A binder for this site on a bacterial C_GCAxxG_C_C family protein faced a mixed chemical problem. The largely helical surface set a few nonpolar side chains among lysines, arginines, glutamates and glutamines, so covering it meant burying hydrophobic patches without stranding polar groups away from water or a partner.

Target sequence: MKSFDIEERVNQAVHNFESGYNCAQSVFLAYSDVFELDLELAKKMSVSFGGGVGRMREVCGTVNAMAMLAGFKYPVFDPLDQEARARNYGMVQKMAALFKEKHGTIICRSLLPPEETSTNPSPSARTQQYYAKRPCGKYVKEAARIAGHMLKGELE

Starting minibinder, 92 residues: DVEFIQKIMEIIIKQDGDELDQIDNYLMGVKYGLEKGIDDEEFKEYVKELYEKVDEYIKKLEKKPEKERSENEKELLKLFKKLREILKKRLQ

This is the structural model for those sequences.
Amino acid sequence: MKSFDIEERVNQAVHNFESGYNCAQSVFLAYSDVFELDLELAKKMSVSFGGGVGRMREVCGTVNAMAMLAGFKYPVFDPLDQEARARNYGMVQKMAALFKEKHGTIICRSLLPPEETSTNPSPSARTQQYYAKRPCGKYVKEAARIAGHMLKGELE
Amino acid sequence: DVEFIQKIMEIIIKQDGDELDQIDNYLMGVKYGLEKGIDDEEFKEYVKELYEKVDEYIKKLEKKPEKERSENEKELLKLFKKLREILKKRLQ
């Protein structure tokens, strides 16, 4: 795992979001090179979690990105290794709890203003209004910061 | 000044608060418009709304005695006053 500065990676996650990536990609791609993960593979792995899993407005894409990143720090290679799986699940729950403490929920439709919760598969246009009105930038920031602490072993 | 806005956003990122979150969102929207060369009436409205939010936050901090302001609040007050002037010129 490459060395990194957490605040630098948080800024990168926000930059990803400003560049048009969805919330899940924004967080995940900010850390993908830490594991020398192929960039196009990282984009493929993360894209479907945007909009609370494909715009279904379920679990926030940034929370899903934190969970994906936890798999790199706390992997489960043997499907019968229940202790390894419990370590991974415990860390995901801890990150989700930290996110909930600040934002009240991990559910996309509950994190957005009601008018921003369309489930139409067509993505929202990236406009001045999108950035000015949609709160997801702060969720990207928070999840990237939590993930950074997790990757440094600081949440154990 | 896209770079100045980016600097402010990087400082806001380290802090919590619904008011700062709203300001950060509007900074992102205005930054987007500046980067795209947008100068229509919608852009001007976002500049105006950002100005009003920044001005309200400055006034809120100025009501506090200087002794009660944190180092982050002191830095933010300085940068927001400069931002307020930049935004005011764009509304003229």
């Amino acid at each position: 795992m490459k060395s990194f500065d957490i605040e630098e990676r948080v800024n990168q996650a926000v930059h990803n979001f400003e560049s048009g990536y969805n919330c899940a990609q924004s967080v995940f791609l900010a850390y993908s090179d830490v594991f020398e993960l192929d960039l196009e593979l990282a984009k493929k792995m993360s894209v479907s979690f945007g909009g609370g899993v494909g715009r279904m407005r379920e679990v926030c894409g940034t929370v899903n990105a934190m969970a994906m990143l936890a798999g790199f720090k706390y992997p489960v290679f043997d499907p019968l290794d229940q202790e390894a799986r419990a370590r991974n699940y415990g860390m995901v729950q801890k990150m989700a709890a930290l996110f909930k403490e600040k934002h009240g929920t991990i559910i996309c439709r509950s994190l957005l203003p009601p008018e921003e919760t369309s489930t139409n598969p067509s993505p929202s246009a990236r406009t001045q209004q999108y950035y000015a009105k949609r709160p997801c930038g702060k969720y990207v920031k928070e999840a990237a910061r939590i993930a950074g602490h997790m990757l440094k072993g600081e949440l154990e | 000044d896209v770079e100045f806005i980016q600097k402010i956003m990087e400082i806001i990122i380290k802090q919590d608060g619904d008011e700062l979150d709203q300001i950060d969102n509007y900074l992102m929207g205005v930054k987007y418009g500046l980067e795209k060369g947008i100068d229509d009436e919608e852009f001007k409205e976002y500049v105006k709304e950002l100005y009003e939010k920044v001005d309200e936050y400055i006034k809120k901090l100025e009501k506090k005695p200087e002794k009660e302001r944190s180092e982050n609040e002191k830095e933010l007050l300085k940068l927001f006053k400069k931002l307020r002037e930049i935004l005011k010129k764009r509304l003229q």

All structures and binding effects described here were model predictions, and experiments might show otherwise. Each variant was made from the best design so far, called the template, and compared with it.

## Variant 1: D24M+Y32F

In binder helix 2, Asp24 formed a salt bridge with target Lys141, while Tyr32 hydrogen-bonded to the backbone of target Arg126 and lay against Thr127, Gln128 and Tyr131. The modelled interface improved, and both mutations entered the template.

Phe32 rested on all four of those target residues around Gln128, so the hydroxyl appeared dispensable. Met24 found no steady partner, but the backbone of binder Gln15 gained a hydrogen bond to target Lys141, and binder Met28 left target Phe17. Neither mutation could be credited alone.

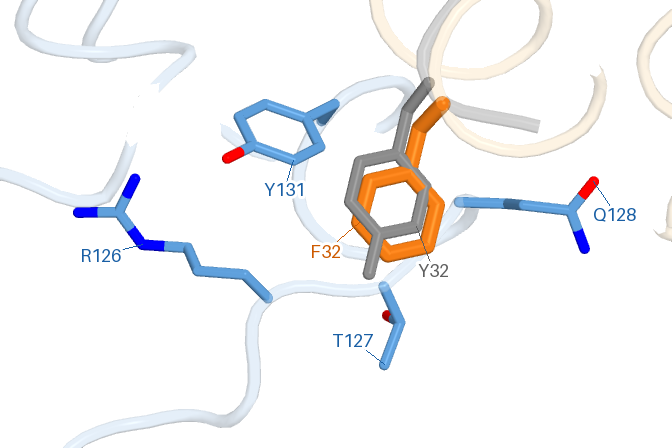
Y32F beside target Arg126, Thr127, Gln128 and Tyr131, with the old side chain gray, the new one orange and target residues blue. Only one of the repeated predictions is pictured each time, with dashes for its possible hydrogen bonds; only those that persist from model to model count as bonds in the text.

## Variant 2: G33S+Y46T

Binder Gly33 grazed target Gln128, and Tyr46, in binder helix 3, covered target Gln128, Gln129 and Ala132. The modelled interface deteriorated sharply.

Ser33 hydrogen-bonded to target Gln128, but Thr46 hardly reached the two glutamines, and binder Ile38 and Phe43 lost their hold on Gln128. Threonine was probably too short to replace the ring, and serine may have added crowding.

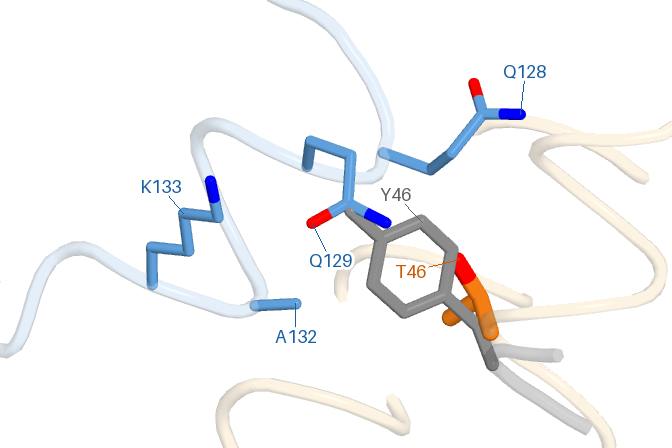
Y46T with target Gln128, Gln129, Ala132 and Lys133.

## Variant 3: K14R+G33A+K60V

Binder Lys14 brushed target Glu7 and Arg145, Gly33 sat at the edge of target Gln128, and Lys60 had no steady contact. Together the mutations made the modelled interface deteriorate.

Arg14 stayed marginal and Val60 made no lasting contact. Ala33 pressed on target Gln128 while binder Ile38 lost that contact, suggesting that even a methyl group competed for space there.

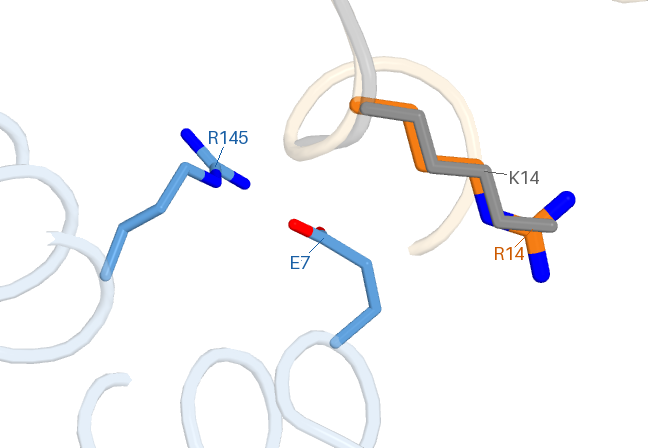
K14R with target Glu7 and Arg145.

## Variant 4: D21P+F32R

Binder Asp21 lay against target Lys138 and paired with Lys141, while binder Phe32 covered target Arg126, Thr127, Gln128 and Tyr131. A severe deterioration of the modelled interface followed.

The binder could not be placed with confidence, so no new contacts could be read. Proline removed a favorable charge and may have distorted helix 2, while arginine put a flexible cation where a flat ring had fitted.

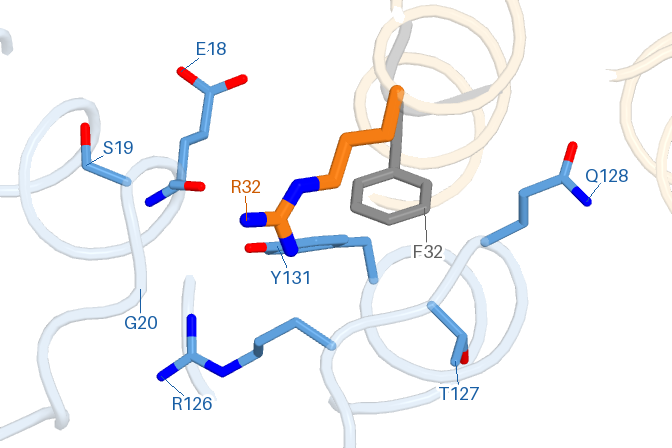
F32R, laid onto the template's pose, with target residues including Arg126, Thr127, Gln128 and Tyr131.

## Variant 5: K14A+D16G

Binder Lys14 had only glancing contact with target Glu7 and Arg145, whereas Asp16, in a binder loop, formed a salt bridge with target Lys102. The modelled interface held about level, and the template was retained.

Gly16 merely skimmed target Lys141, and Ala14 remained peripheral. Binder Met24 gained contact with target Gly137, while binder Ile13 left target Asn11 and binder Gln15 lost its hydrogen bond. The salt bridge seemed to be worth little, as is common for ion pairs exposed to water.

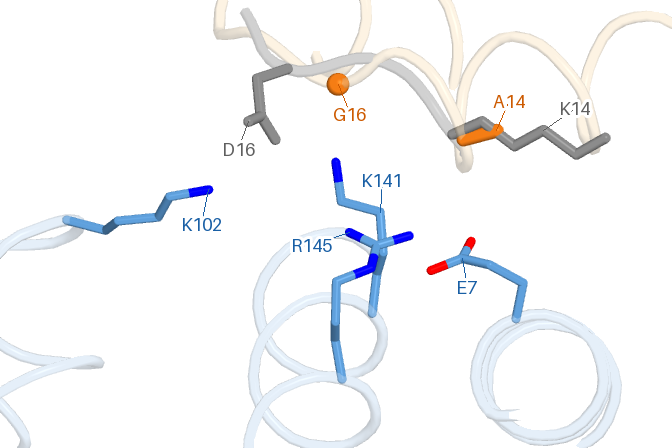
D16G and K14A with target Glu7, Lys102, Lys141 and Arg145.

## Variant 6: Y26V+F32Q+Y46L

Binder Tyr26 touched target Ala132 and hydrogen-bonded to Lys133. Binder Phe32 and Tyr46 both bordered target Gln128, reaching Tyr131 and Ala132 respectively. With all three rings replaced, the modelled interface deteriorated greatly.

Leu46 kept the tyrosine's partners, but Val26 scarcely reached target Ala132. Gln32 hydrogen-bonded to the backbone of target Glu18 and kept Gln128 and Tyr131, giving up Arg126 and Thr127. Lost aromatic surface was a plausible cause, though no single ring could be blamed.

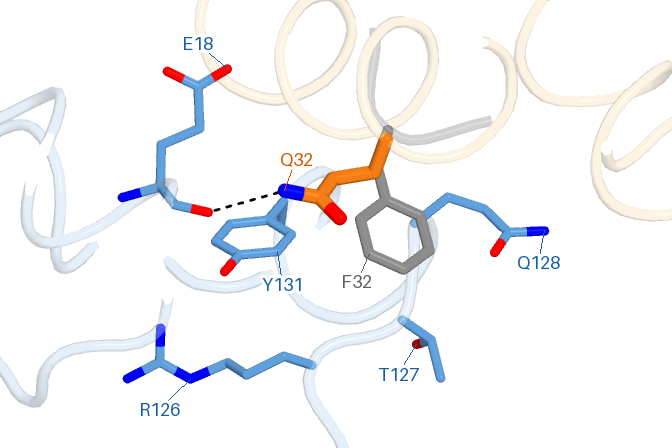
F32Q with target Glu18, Arg126, Thr127, Gln128 and Tyr131.

## Variant 7: Q6R+I11H

In binder helix 1, Gln6 lightly touched target Glu18, and Ile11 had no steady target partner. This pair improved the modelled interface and was carried forward.

Arg6 hydrogen-bonded to target His15, while His11 stayed out of contact. Binder Met9 settled against target Glu18, and binder Met24 against target Gly137. Arginine's longer reach offered the more direct explanation, but an indirect effect of His11 remained possible.

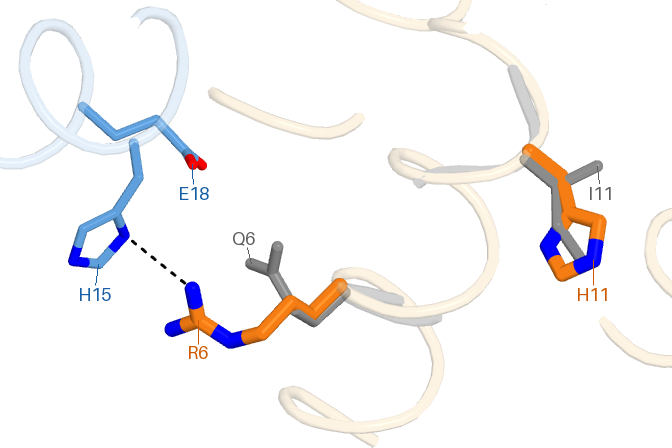
Q6R and I11H with target His15 and Glu18.

## Variant 8: K14Q+F43N+Y57E

Binder Phe43 leaned on target Gln128, Lys14 grazed target Glu7 and Arg145, and Tyr57 made no steady contact. The modelled interface deteriorated markedly.

Asn43 and the backbone of binder Gly29 both hydrogen-bonded to target Gln128. However, binder Ile13 lost target Val10, and binder Tyr26 lost its bond to target Lys133. Gln14 only brushed target Glu7, and Glu57 had no partner. The contacts did not explain so large a decline, although removing two aromatics might have loosened the binder's own fold.

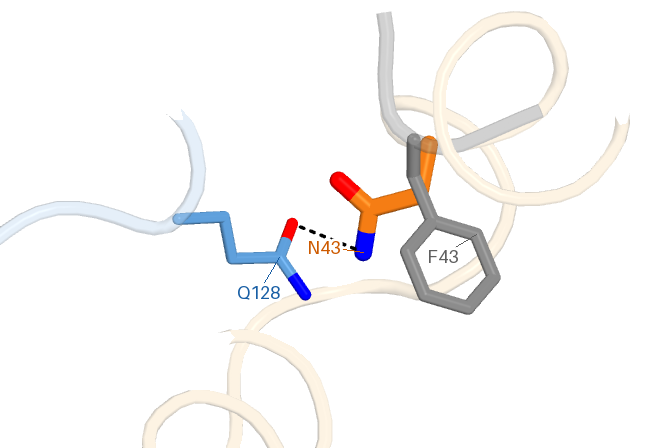
F43N with target Gln128.

## Variant 9: I13Q+D21I+Y46H

Binder Ile13 nestled among target Val10, Asn11, Val14 and Lys141, with its backbone hydrogen-bonded to Arg145. Binder Asp21 engaged target Lys138 and Lys141, and binder Tyr46 covered target Gln128, Gln129 and Ala132. Here the modelled interface deteriorated drastically.

No reliable binding arrangement emerged. A polar amide on a valine patch, a lost negative charge beside two lysines and a smaller ring could each have contributed.

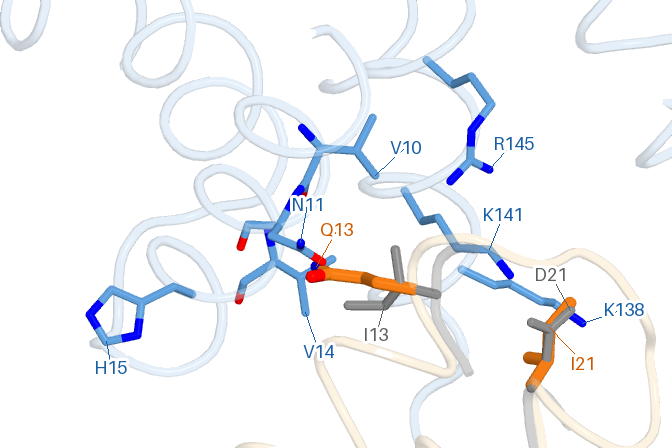
I13Q and D21I, laid onto the template's pose, with target residues including Val10, Val14, Lys138 and Lys141.

## Variant 10: I12L+M28Q+E42W

Binder Met28 lay across target Glu18 and Tyr131. Binder Ile12 just reached target Lys141, as binder Glu42 did target Gln128 and Gln129. The result was a steep deterioration of the modelled interface.

The binder's position was too uncertain to assign contacts. Making position 28 polar may have weakened central packing, but the bulky tryptophan or the reshaped leucine could also have interfered.

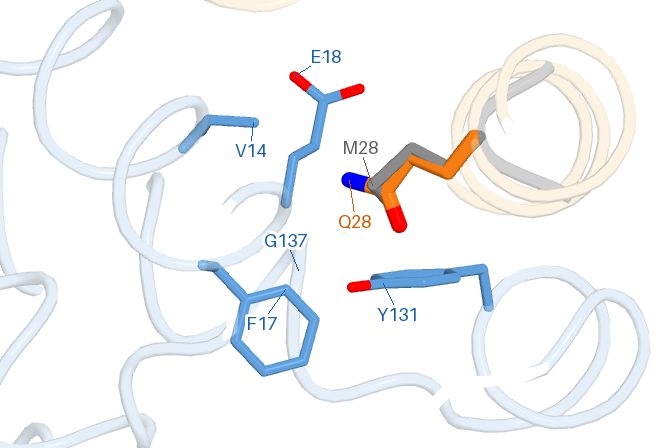
M28Q, laid onto the template's pose, with target Val14, Phe17, Glu18, Tyr131 and Gly137.

## Variant 11: D16N+E49I

Binder Asp16 paired with target Lys102 but also sat near the like charge of Glu142. Binder Glu49 made slight contact with target Lys133. The modelled interface was essentially unchanged, and neither mutation was kept.

Asn16 hydrogen-bonded to target Lys141, which lost its bond to binder Gln15, and Ile49 had no steady partner. Neutralizing position 16 removed an attraction and a repulsion together, which may have roughly cancelled.

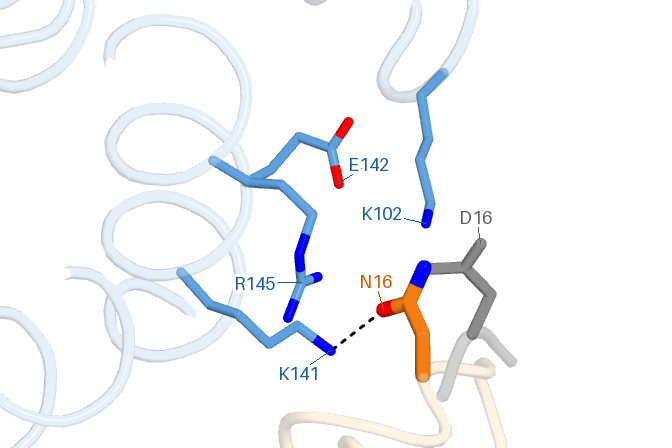
D16N with target Lys102, Lys141, Glu142 and Arg145.

## Variant 12: K7R+G29A+F43N

Binder Gly29 skimmed target Gln128, Tyr131 and Ala132, binder Phe43 rested on Gln128, and binder Lys7 had no steady contact. The modelled interface improved, making this variant the template.

Ala29 fitted against all three target residues and hydrogen-bonded through its backbone to Gln128. Asn43 both touched and hydrogen-bonded to that glutamine, while Arg7 stayed free. A few contacts lapsed, including the bond from binder Tyr26 to target Lys133. The added methyl probably filled a small gap and steadied the helix. F43N had also appeared in variant 8, so that decline could not be read as a verdict on asparagine alone.

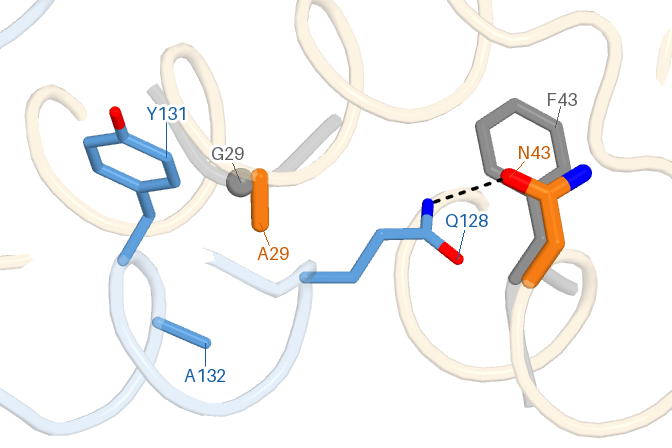
G29A and F43N with target Gln128, Tyr131 and Ala132.

## Variant 13: L20A+E71D

Neither Leu20 in binder helix 2 nor Glu71 in helix 4 touched the target steadily. The modelled interface showed no real change, and the template stood.

The replacements also stayed out of contact. Small shifts elsewhere, such as binder Ile13 regaining target Val10 and binder Met24 leaving target Gly137, apparently balanced out.

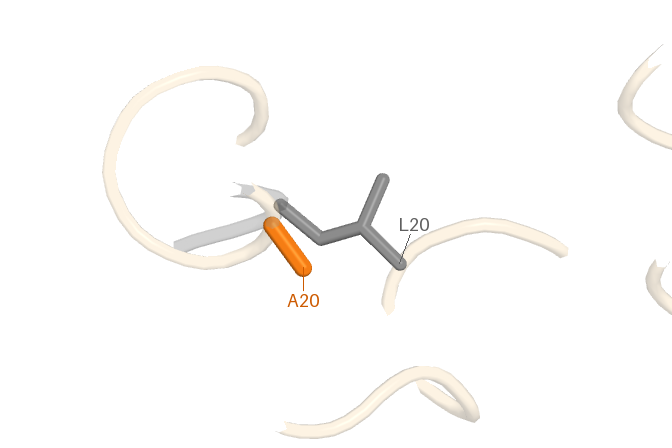
L20A, with no target residue near enough to be drawn.

## Variant 14: I13V+K14Q+I86V

Binder Ile13 sat against target Asn11, Val14 and Lys141, binder Lys14 brushed target Glu7 and Arg145, and binder Ile86 had no steady contact. With these mutations the modelled interface deteriorated.

Val13 kept those partners and the backbone bond to target Arg145, and added Val10. Gln14 and Val86 gained nothing. Binder Met24 and Met28 lost target Gly137 and Glu18 respectively, so the shorter valine may have drawn helix 1 inward at the expense of helix 2.

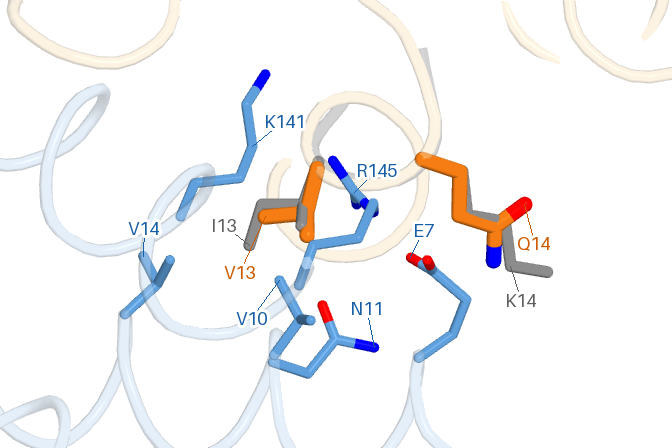
I13V and K14Q with target Glu7, Val10, Asn11, Val14, Lys141 and Arg145.

## Variant 15: M24S+A29T+E42R

Binder Met24 touched target Gly137, Ala29 fitted against target Gln128, Tyr131 and Ala132, and binder Glu42 grazed target Gln129. The modelled interface deteriorated by a wide margin.

Thr29 added hydrogen bonds to the target backbone at Gln128 and Ala132 but lost Tyr131, and binder Asn25 and Tyr26 came away from Ala132. Ser24 lost contact and Arg42 stayed marginal. The branched threonine probably wedged the surfaces apart, a cost that extra hydrogen bonds did not repay.

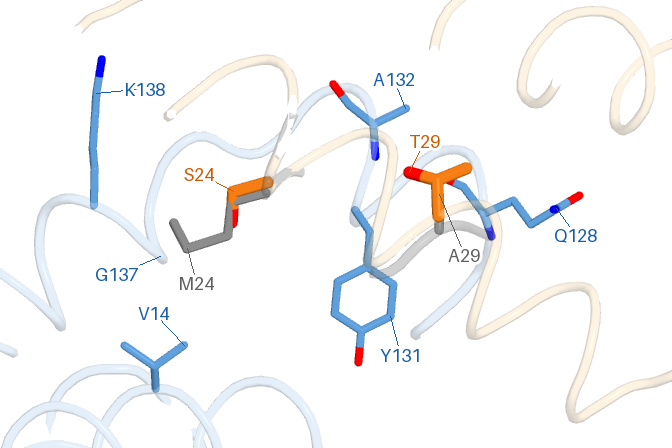
A29T and M24S with target residues including Gln128, Tyr131, Ala132 and Gly137.

## Variant 16: I13V+K14Q+G33A

Binder Ile13 contacted target Asn11, Val14, Lys141 and Arg145. Binder Lys14 lay at the fringe of target Glu7 and Arg145, and binder Gly33 at that of target Gln128. Deterioration of the modelled interface followed.

Val13 again added target Val10, Gln14 remained peripheral, and Ala33 met target Gln128. Binder Met24 again lost target Gly137. The resemblance to variant 14 cast suspicion on I13V+K14Q without separating the two.

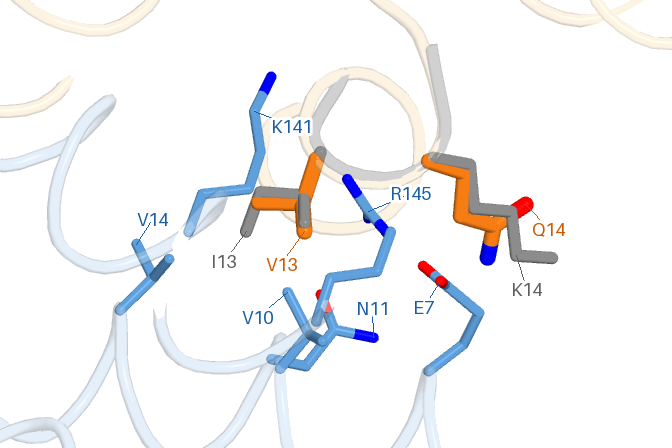
I13V and K14Q among target Glu7, Val10, Asn11, Val14, Lys141 and Arg145.

## Variant 17: I13Y+M28Y

Binder Ile13 occupied the patch formed by target Asn11, Val14 and Lys141, and binder Met28 spanned target Glu18 and Tyr131. With two tyrosines, the modelled interface deteriorated heavily.

Tyr13 reached target Val10 and hydrogen-bonded to the backbone of Glu7, but abandoned Val14 and Lys141. Tyr28 added target Val14, while binder Glu10 and Met24 lost their packing contacts. One or both rings were probably too bulky for the helices to seat together.

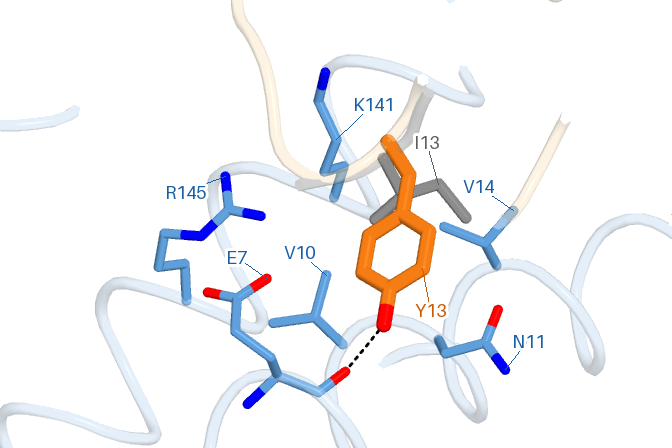
I13Y with target Glu7, Val10, Asn11, Val14, Lys141 and Arg145.

## Variant 18: D16E+K31G

Binder Asp16 paired with target Lys102 near Glu142, and binder Lys31 lay along target Glu18 in a salt bridge. The modelled interface stayed much the same, so the mutations were not adopted.

Glu16 reproduced both the attraction and the repulsion, and Gly31 lost contact. The salt bridge to target Glu18 therefore seemed to contribute little.

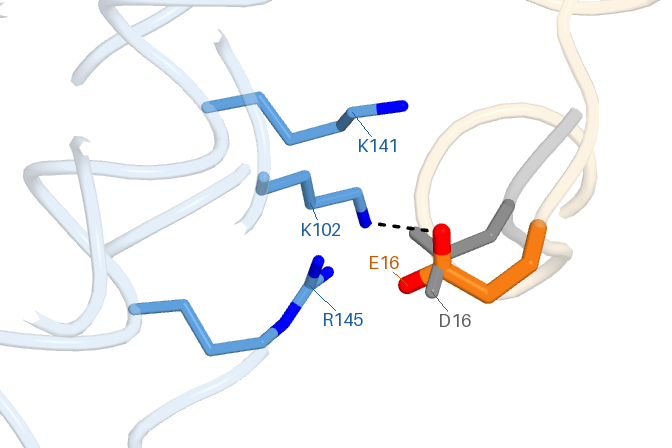
D16E with target Lys102, Lys141 and Arg145.

## The final design and the target's preferences

The best design was variant 12, carrying Q6R+K7R+I11H+D24M+G29A+Y32F+F43N. Its modelled interface was confidently predicted and greatly improved over the start.

Final sequence: DVEFIRRIMEHIIKQDGDELDQIMNYLMAVKFGLEKGIDDEENKEYVKELYEKVDEYIKKLEKKPEKERSENEKELLKLFKKLREILKKRLQ

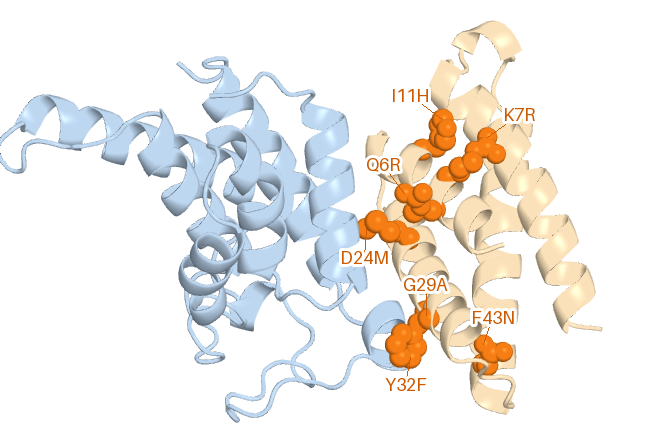
The final complex, with the target pale blue, the binder pale orange and side chains that differ from the start as orange spheres.

The predictions favored a close fit around target Gln128, Tyr131 and Ala132. On the binder, that meant alanine at 29, phenylalanine at 32, tyrosines at 26 and 46, and a flexible nonpolar methionine at 28. Glycine at 33 appeared to leave room for target Gln128, and asparagine at 43 offered it a hydrogen bond, an arrangement favored in the variant that also carried binder Ala29.

At the other end of the site, the predictions favored isoleucine at binder position 13, against target Asn11, Val14 and Lys141, and aspartate at 21, beside target Lys138 and Lys141. Binder Met24 and Arg6 accompanied improvements, whereas the salt bridges from positions 16 and 31 looked expendable. Because mutations always came in groups, these assignments remained inferences. The predictions disfavored designs that replaced the rings at 26, 32 or 46 with smaller or more polar groups, made 13 or 28 polar, resized 13, removed the acid at 21, or went beyond alanine at 29 or glycine at 33, even when they gained a hydrogen bond.